# Shaping a nanobody against a fungal cytochrome c oxidase subunit

The surface this nanobody covers lies on a fungal cytochrome c oxidase subunit, where helices and neighbouring loops present a mix of aromatic, aliphatic and charged side chains. All structures and binding effects described here are computed predictions, and only experiments could confirm them.

Target sequence: MSDIKIETAPFDARFPHTNQTKHCWQNYVDYNKCITKNGEDFPACQQFFKAYRSLCPAEWTTKWDDAKDNGVLPFNLKP

Starting nanobody: EVQLVESGGGVVQPGGSLRLSCVASRIISLLGMFAWYRQTPGNQRDWLATIVLVTYRYYADSVKGRFTVSRDNAKNTVYLQMNSLRPEDTALYYCRDMFEDYWGQGTLVTVSS

Co-folded model of the target and the binder:
């Protein structure tokens, strides 16, 4: 039986089923890999920034940025 | 208020395996971002692994390929599966809720023959 609502807000971590959540994280990661490789001012990285800012709740990206600055999200990963 | 309780530590021989658990008192504390650390005497806590959302996992080079972080949302639990354990893995292991910035009290792992 599937009577449980998927979610009533853009993201509910109890029900992380949406492609929006996956795309949010993927763009956040792609932005950070891009600027690590090319520098913060590299124009092509801005497409990823704009995408994750629209897809991700700001509270999450703030906490992810803090974790990145503390070294717990290693964005030195190469393809 | 969020509380984290680690368990599963113990004594194991080199090459052995252990599975650590971290149970959170509230579902919100596990659903964003969670990390495992360890600390040896006289040293700072070392980051080991991070799990983001459900499936995104990141590891320090020192444990990559040997340790796996995972979660069970139904039980509000995050796991650290530790394989191919070495004496240098002996440490106090902590879990951390990165969203609420809470730490557990730690669970001791001893790898010795």
């Amino acid at each position: 039986m599937s009577d449980i609502k998927i979610e009533t807000a853009p993201f509910d971590a109890r029900f992380p089923h949406t492609n929006q959540t996956k795309h949010c994280w993927q763009n956040y990661v792609d932005y950070n890999k891009c600027i690590t490789k090319n520098g913060e001012d590299f124009p092509a990285c801005q497409q990823f920034f704009k995408a994750y800012r629209s897809l991700c709740p700001a509270e999450w990206t703030t906490k992810w940025d803090d974790a990145k600055d503390n070294g717990v999200l290693p964005f030195n990963l190469k393809p | 208020e969020v509380q984290l309780v680690e368990s599963g530590g113990g004594v194991v021989q080199p090459g052995g395996s252990l599975r650590l658990s971290c149970v959170a008192s509230r579902i919100i504390s596990l659903l964003g971002m969670f990390a495992w650390y360890r600390q040896t005497p006289g040293n700072q806590r070392d980051w080991l692994a991070t799990i983001v959302l459900v499936t995104y996992r990141y590891y320090a080079d020192s444990v990559k390929g040997r340790f796996t972080v995972s979660r069970d949302n139904a039980k509000n639990t995050v796991y650290l599966q530790m394989n191919s354990l070495r004496p240098e893995d002996t440490a106090l292991y902590y879990c951390r809720d990165m969203f609420e910035d809470y730490w557990g009290q730690g669970t001791l792992v001893t790898v010795s023959s």

Numbering runs sequentially along each chain, not by an antibody scheme. Every replacement is made in the nanobody, usually in its binding loops, CDR1 to CDR3. Each round modifies the incumbent, the best design so far, and is compared with it. The first incumbent is the starting nanobody, which has no reliably predicted pose.

## Round 1

What happens with leucine 53 to serine in CDR2 and phenylalanine 99 to glycine in CDR3?

Result: The variant underperforms the incumbent in silico. Both replacements remove hydrophobic bulk, but neither design docks convincingly, so contacts cannot explain the difference.

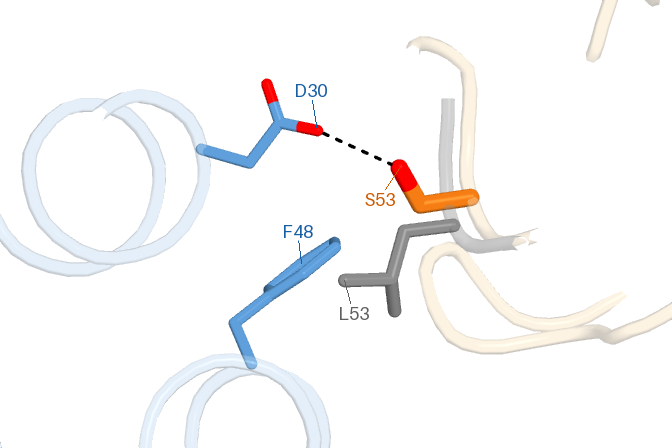
Leucine 53 to serine near target Asp30 and Phe48, with the old binder laid onto the new pose; in close-ups, old side chains are gray, new ones orange and target residues blue. Only one of the repeated predictions is pictured each time, with dashes for its possible hydrogen bonds; the text goes by what most predictions agree on, which may be fewer bonds.

## Round 2

How do leucine 53 to tyrosine and valine 54 to alanine, both in CDR2, fare?

Result: In silico, this pair underperforms. One side chain grows while its neighbour shrinks, and the pose remains too uncertain to interpret. The starting design stays.

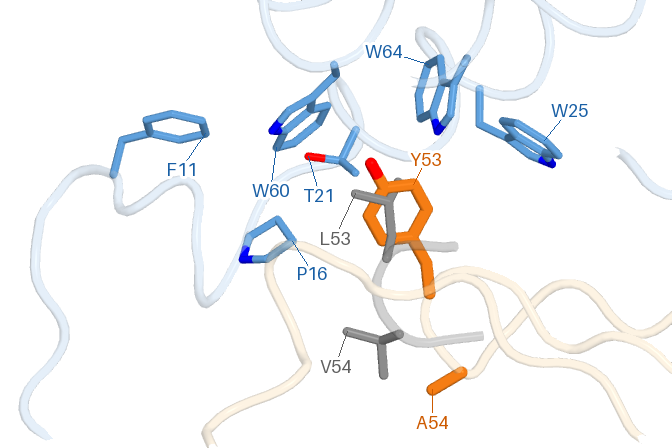
Leucine 53 to tyrosine and valine 54 to alanine, with target Thr21, Trp25, Trp60 and Trp64.

## Round 3

What follows from tyrosine 58 to phenylalanine in CDR2 and phenylalanine 99 to tryptophan?

Result: The variant outperforms in silico and becomes the incumbent. A credible pose emerges, with binder Phe58 against target Trp25, Leu73, Pro74 and Phe75. Binder Trp99 rests on target Trp60, Lys63 and Trp64, and forms a backbone hydrogen bond with that lysine.

A ring without a hydroxyl plausibly suits the nonpolar patch at the first site, while tryptophan offers a broad face at the second. Their separate contributions are unknown.

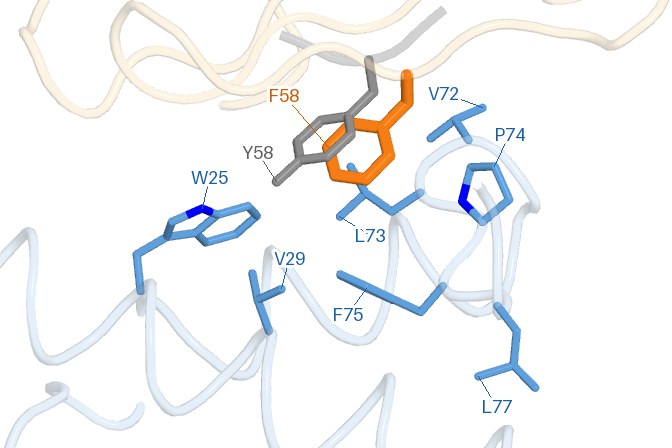
Tyrosine 58 to phenylalanine, with target Trp25, Leu73, Pro74 and Phe75.

## Round 4

What comes of leucine 31 to valine in CDR1, with threonine 55 to aspartate and tyrosine 59 to glutamate in CDR2?

Result: The trio outperforms by a wide margin in silico, and all three are kept. Binder Val31 touches target Trp60 as leucine did, while binder positions 55 and 59 make no lasting contact before or after. The contacts leave this large gain unexplained.

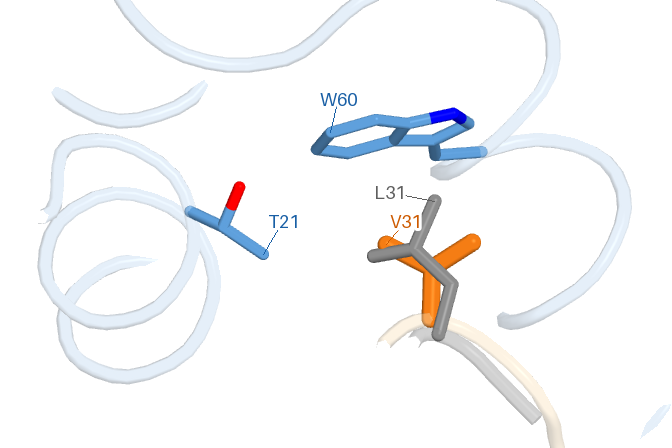
Leucine 31 to valine, with target Thr21 and Trp60.

## Round 5

How does the design respond to tyrosine 56 to arginine and phenylalanine 58 to valine in CDR2?

Result: It underperforms badly in silico. In the incumbent, both rings lie against target Trp25, and binder Phe58 also covers target Leu73, Pro74 and Phe75. The variant has no dependable pose, perhaps because neither a flexible cation nor a short branched group reproduces that packing.

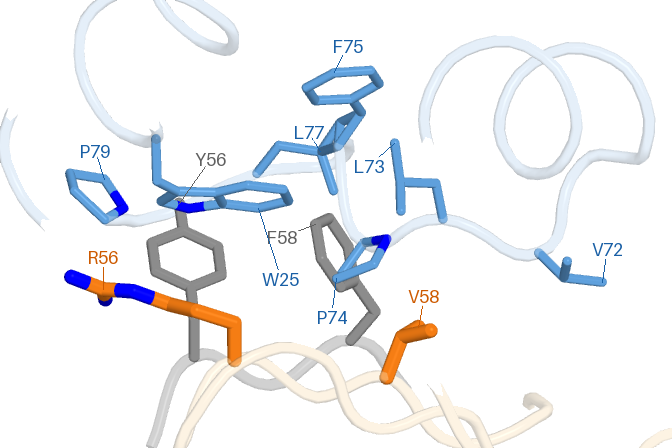
Tyrosine 56 to arginine and phenylalanine 58 to valine, with target Trp25, Leu73, Pro74 and Phe75.

## Round 6

What about tyrosine 56 to phenylalanine with phenylalanine 58 to tyrosine?

Result: The exchange underperforms severely in silico. Although both rings remain, the pose that placed them on target Trp25 is no longer reliable. Hydroxyl placement seems to matter, and burying one in the nonpolar patch around binder position 58 could be costly.

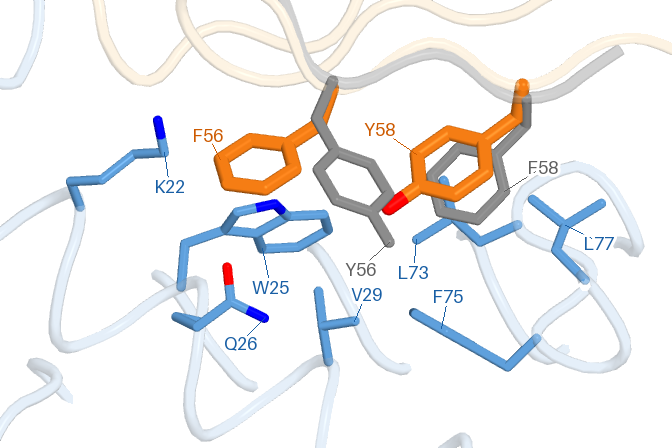
Tyrosine 56 to phenylalanine and phenylalanine 58 to tyrosine, laid onto the earlier pose beside target Trp25, Leu73 and Phe75.

## Round 7

What is the effect of leucine 53 to isoleucine and tryptophan 99 to isoleucine?

Result: In silico, the variant underperforms by far. Binder Leu53 meets target Thr21 and Trp25 in the incumbent, and binder Trp99 spans target Trp60, Lys63 and Trp64. No trustworthy pose survives. Losing the large ring is the more drastic chemical change, though this round cannot separate the two.

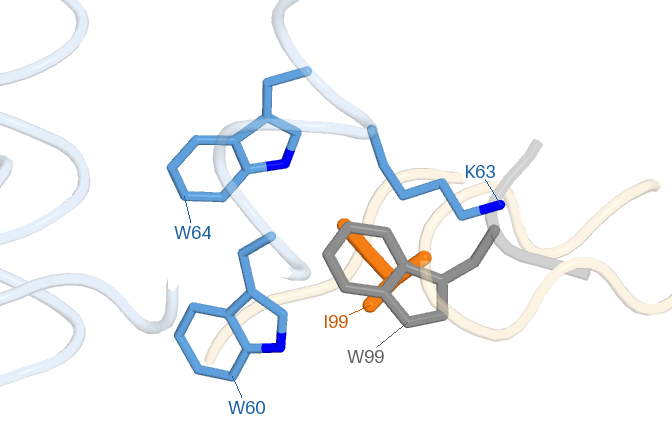
Tryptophan 99 to isoleucine, with target Trp60, Lys63 and Trp64.

## Round 8

How does leucine 30 to aspartate in CDR1 combine with leucine 53 to isoleucine?

Result: The combination outperforms in silico and is carried forward. Binder Ile53 keeps target Thr21 and Trp25 and adds Trp60 and Trp64, while binder position 30 has no steady partner in either design. Binder Val54 gains target Lys22 and Trp25, and binder Trp99 gains target Glu59.

Isoleucine branches closer to the backbone than leucine, which may fit this cluster of tryptophans better. Its success here points to the loss of binder Trp99 as the likelier problem in round 7.

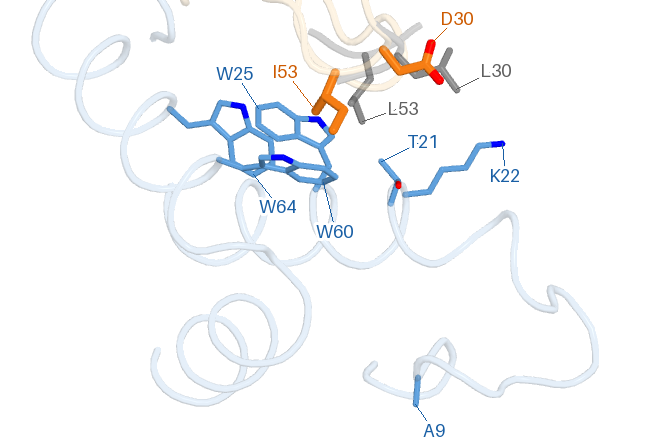
Leucine 30 to aspartate and leucine 53 to isoleucine, with target Thr21, Trp25, Trp60 and Trp64.

## Round 9

Where do isoleucine 53 to valine and phenylalanine 58 to leucine lead?

Result: They underperform heavily in silico. Binder Val53 retains target Trp25 and Trp64 but loses Thr21 and Trp60, and binder Leu58 reaches only target Pro74. The pose shifts, and binder Thr50 leaves target Leu73. Both new side chains are nonpolar, so size and shape appear to count as well.

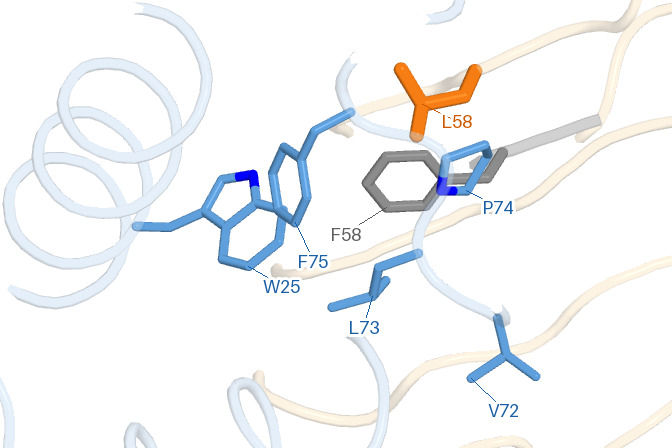
Phenylalanine 58 to leucine, with target Trp25, Leu73, Pro74 and Phe75.

## Round 10

What do valine 31 to lysine and isoleucine 53 to glycine do?

Result: This design greatly underperforms in silico. Both original side chains touch target Trp60, and the variant cannot be placed with confidence. Glycine probably leaves a gap among the target's tryptophans, while lysine brings a charge beside them.

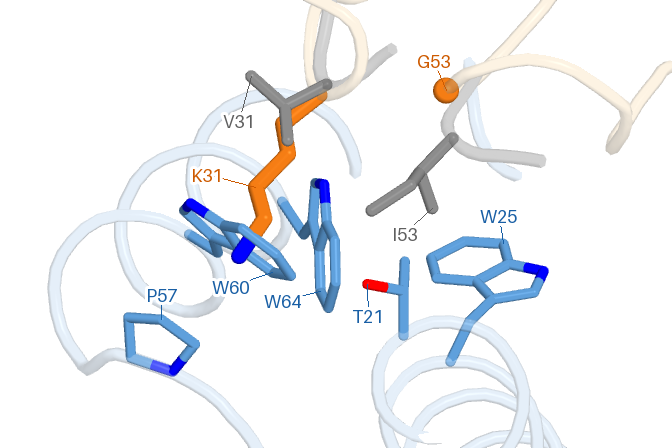
Valine 31 to lysine and isoleucine 53 to glycine, laid onto the earlier pose near target Trp25, Trp60 and Trp64.

## Round 11

How do arginine 57 to threonine in CDR2 and glutamate 100 to aspartate in CDR3 compare?

Result: Together they outperform in silico, giving a new incumbent. Where arginine had no stable contact, binder Thr57 forms a backbone hydrogen bond with target Lys78. Binder Tyr56 and Phe58 now also pack against that lysine, and framework Asp61 meets target Leu77. Binder position 100 stays out of steady contact.

Removing a positive charge may ease the approach to target Lys78, though the replacements are not tested separately.

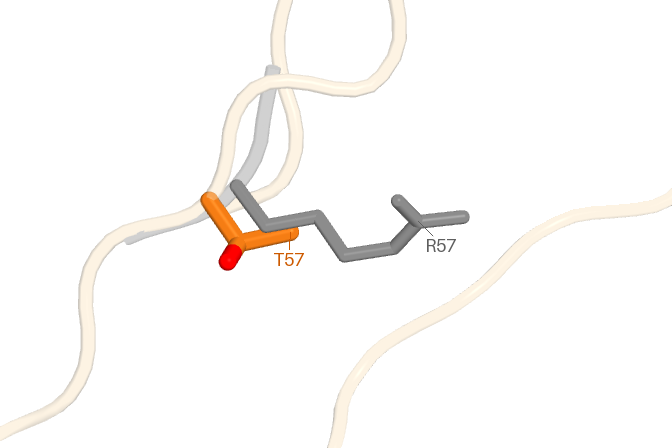
Arginine 57 to threonine, with no target residue close enough to be drawn.

## Round 12

What changes with tyrosine 56 to methionine and glutamate 59 to proline?

Result: The pair underperforms markedly in silico. Binder Met56 keeps target Trp25 but loses Val29 and Lys78, and binder position 59 gives up a glancing contact with target Leu77. The pose moves, and binder Thr57 loses its hydrogen bond. The missing ring or proline's backbone constraint could be responsible.

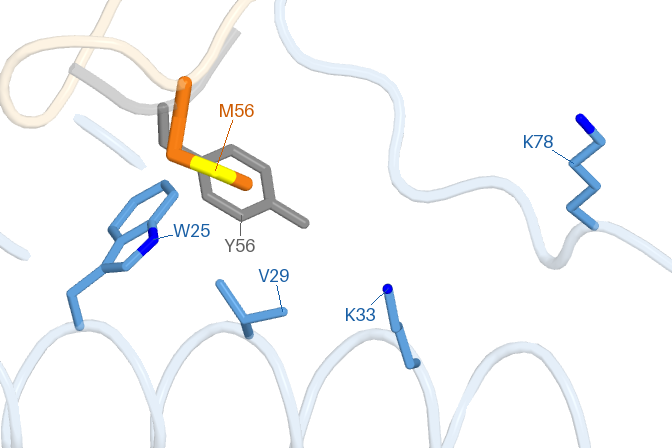
Tyrosine 56 to methionine, with target Trp25, Val29 and Lys78.

## Round 13

What about valine 31 to isoleucine, isoleucine 53 to phenylalanine and valine 54 to glutamate?

Result: In silico, the set underperforms by a large margin. Binder Ile31 holds target Trp60 but loses Pro16. Binder Phe53 lies on target Thr21, Lys22 and Trp25, away from Pro16, Trp60 and Trp64, so its ring may be too bulky for isoleucine's place. Binder Glu54 only grazes target Lys22, despite their opposite charges, whereas valine packs against target His17, Lys22 and Trp25.

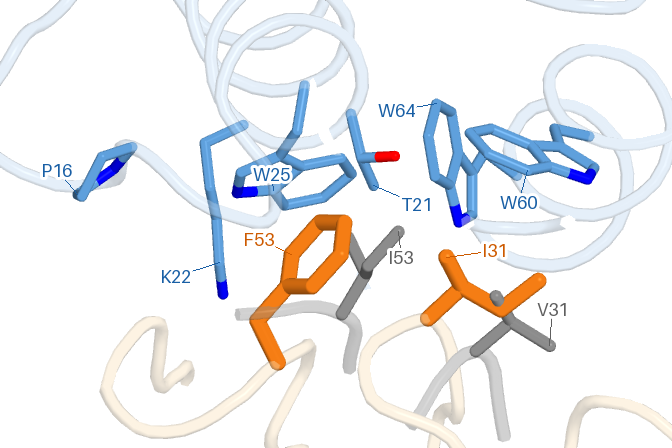
Valine 31 to isoleucine and isoleucine 53 to phenylalanine, with target Pro16, Trp25, Trp60 and Trp64.

## Round 14

How do tyrosine 56 to alanine and glutamate 59 to aspartate perform?

Result: They underperform in silico. Binder Ala56 still touches target Trp25 but falls short of Val29 and Lys78, and binder Asp59 no longer brushes target Leu77. Binder Thr57 loses its hydrogen bond, and binder Met33 and Thr50 leave target Leu73. The drop is milder than in round 12, so side-chain size at position 56 cannot be the whole explanation.

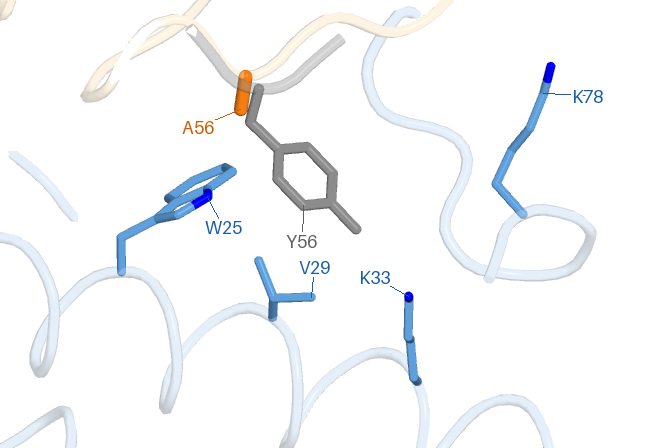
Tyrosine 56 to alanine, with target Trp25, Val29 and Lys78.

## Round 15

What follows from aspartate 55 to glutamate and tyrosine 56 to histidine?

Result: The variant underperforms the incumbent in silico. Binder Glu55 lacks aspartate's faint contact with target His17. Binder His56 packs on and hydrogen-bonds to target Trp25, but misses Val29 and Lys78. Binder Thr57 and Phe58 also let go of that lysine, and the new bond apparently does not make up for these losses.

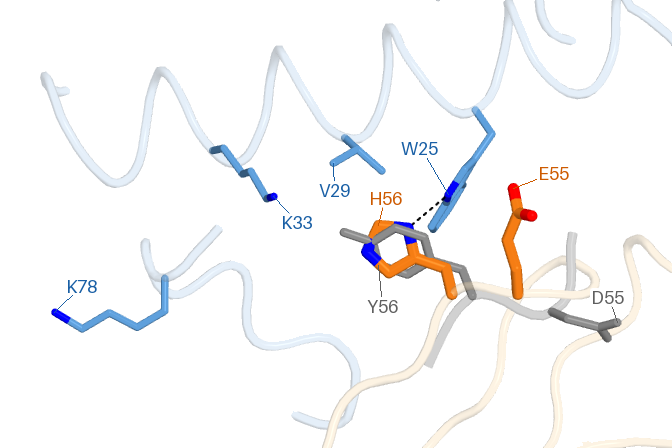
Aspartate 55 to glutamate and tyrosine 56 to histidine, with target Trp25, Val29 and Lys78.

## Round 16

What happens with tyrosine 56 to phenylalanine and tryptophan 99 to phenylalanine?

Result: This version underperforms sharply in silico. Binder Phe56 keeps only target Trp25. Binder Phe99 sits on target Lys63 and Trp64, without tryptophan's backbone hydrogen bond or its contacts with target Glu59 and Trp60. The pose shifts, suggesting that an aromatic ring alone is not enough at one or both sites.

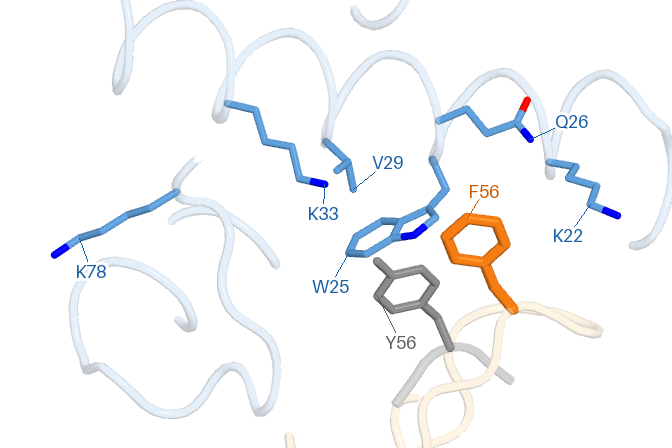
Tyrosine 56 to phenylalanine, with target Trp25, Val29 and Lys78.

## Round 17

How does the design take methionine 33 to tyrosine in CDR1 and aspartate 55 to asparagine?

Result: It underperforms substantially in silico. Binder Met33 packs against target Lys63, Trp64, Ala67 and Leu73. Tyrosine keeps target Trp64 and Ala67 and hydrogen-bonds to the Lys63 backbone, but loses Leu73. Binder Asn55 drops the slight touch on target His17. Flexible methionine may fit better than a rigid ring, although the lost negative charge could also matter.

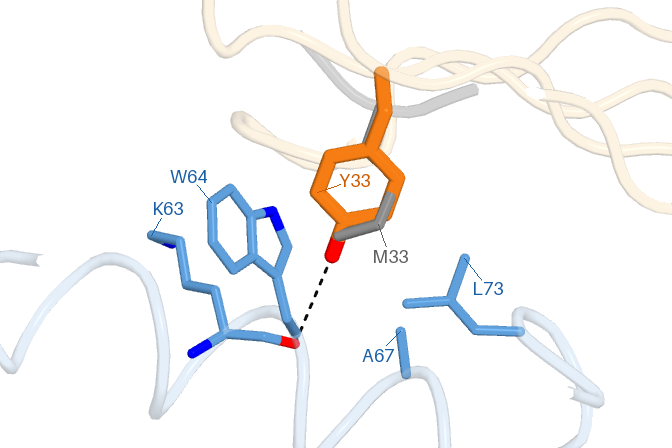
Methionine 33 to tyrosine, with target Lys63, Trp64, Ala67 and Leu73.

## Round 18

What comes of isoleucine 53 to arginine, threonine 57 to isoleucine and glutamate 59 to methionine?

Result: In silico, these underperform by a wide margin. Binder Arg53 touches only target Lys22 and Trp25, probably because its charged tip suits the nonpolar cluster poorly. Binder Ile57 lacks the backbone bond to target Lys78, and binder Met59 skims target Leu77 as glutamate does. Binder Tyr56 gains a hydrogen bond to target Lys33, but both it and binder Phe58 leave target Lys78.

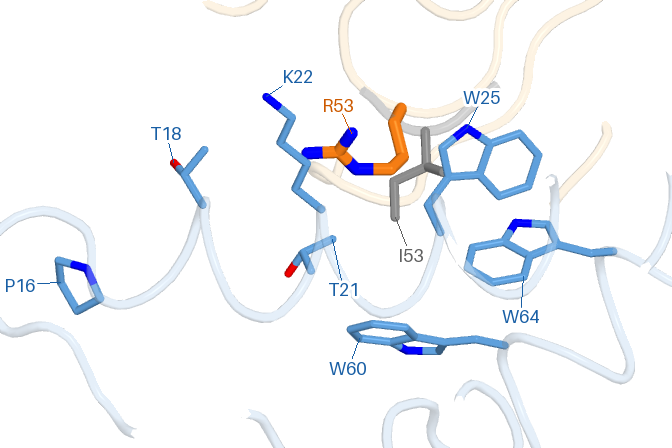
Isoleucine 53 to arginine, with target Lys22, Trp25, Trp60 and Trp64.

## Round 19

What is the effect of aspartate 55 to histidine and tryptophan 99 to tyrosine?

Result: The variant strongly underperforms in silico and has no reliable pose. In the incumbent, binder Asp55 barely reaches target His17, whereas binder Trp99 covers target Glu59, Trp60 and Lys63. That makes the smaller ring the likelier cause, though it is not tested alone.

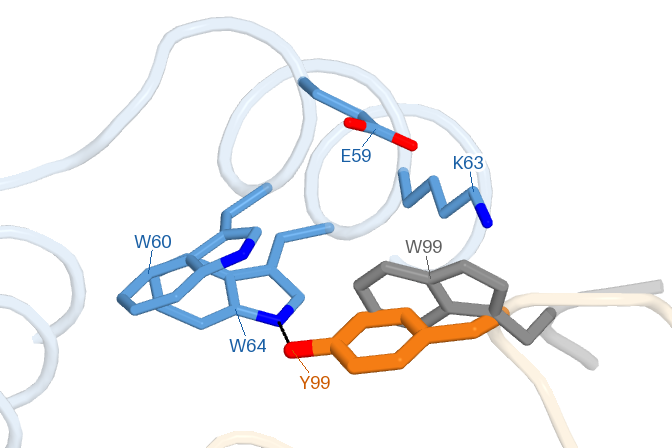
Tryptophan 99 to tyrosine, with target Glu59, Trp60, Lys63 and Trp64.

## The best design

The round 11 design, which carries the replacements from rounds 3, 4, 8 and 11, is best overall. It far outperforms the start in silico and has a confidently predicted interface.

Final nanobody: EVQLVESGGGVVQPGGSLRLSCVASRIISDVGMFAWYRQTPGNQRDWLATIVIVDYTFEADSVKGRFTVSRDNAKNTVYLQMNSLRPEDTALYYCRDMWDDYWGQGTLVTVSS

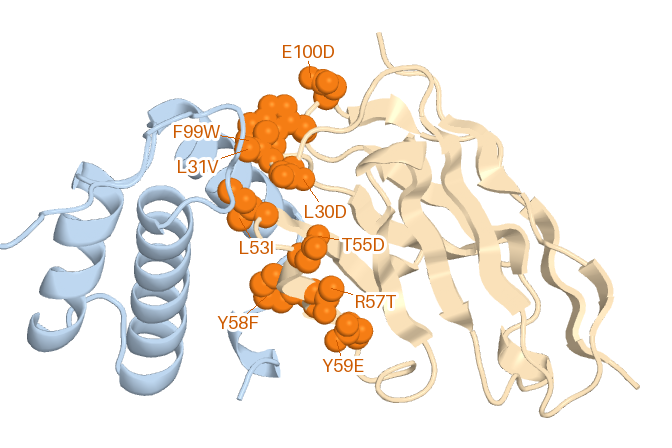
The final complex, with the target pale blue, the binder pale orange and side chains that differ from the start as orange spheres.

## What this target wants

The predictions favor close nonpolar packing around target Trp25, Trp60 and Trp64. Binder position 53 does best with isoleucine, which reaches all three, flanked by compact valines at 31 and 54 and flexible methionine at 33. Binder position 58 favors phenylalanine against target Leu73, Pro74 and Phe75. Binder position 56 favors tyrosine across target Trp25, Val29 and Lys78, and position 99 favors tryptophan along target Glu59, Trp60 and Lys63.

Modelled hydrogen bonds complete the interface: binder Asp30 with target His17, and backbone-mediated bonds from binder Thr50, Thr57, Lys64 and Trp99 to target Val72, Lys78, Leu77 and Lys63, respectively. Binder Asp55, Glu59 and Asp100 arrive in improved designs, but contacts do not establish their value.

The predictions disfavor shrinking, enlarging or charging binder Ile53, substituting even similar rings at binder positions 56, 58 and 99, and trading broad packing for a new hydrogen bond. Because every round combines replacements, these preferences are inferences from the overall pattern.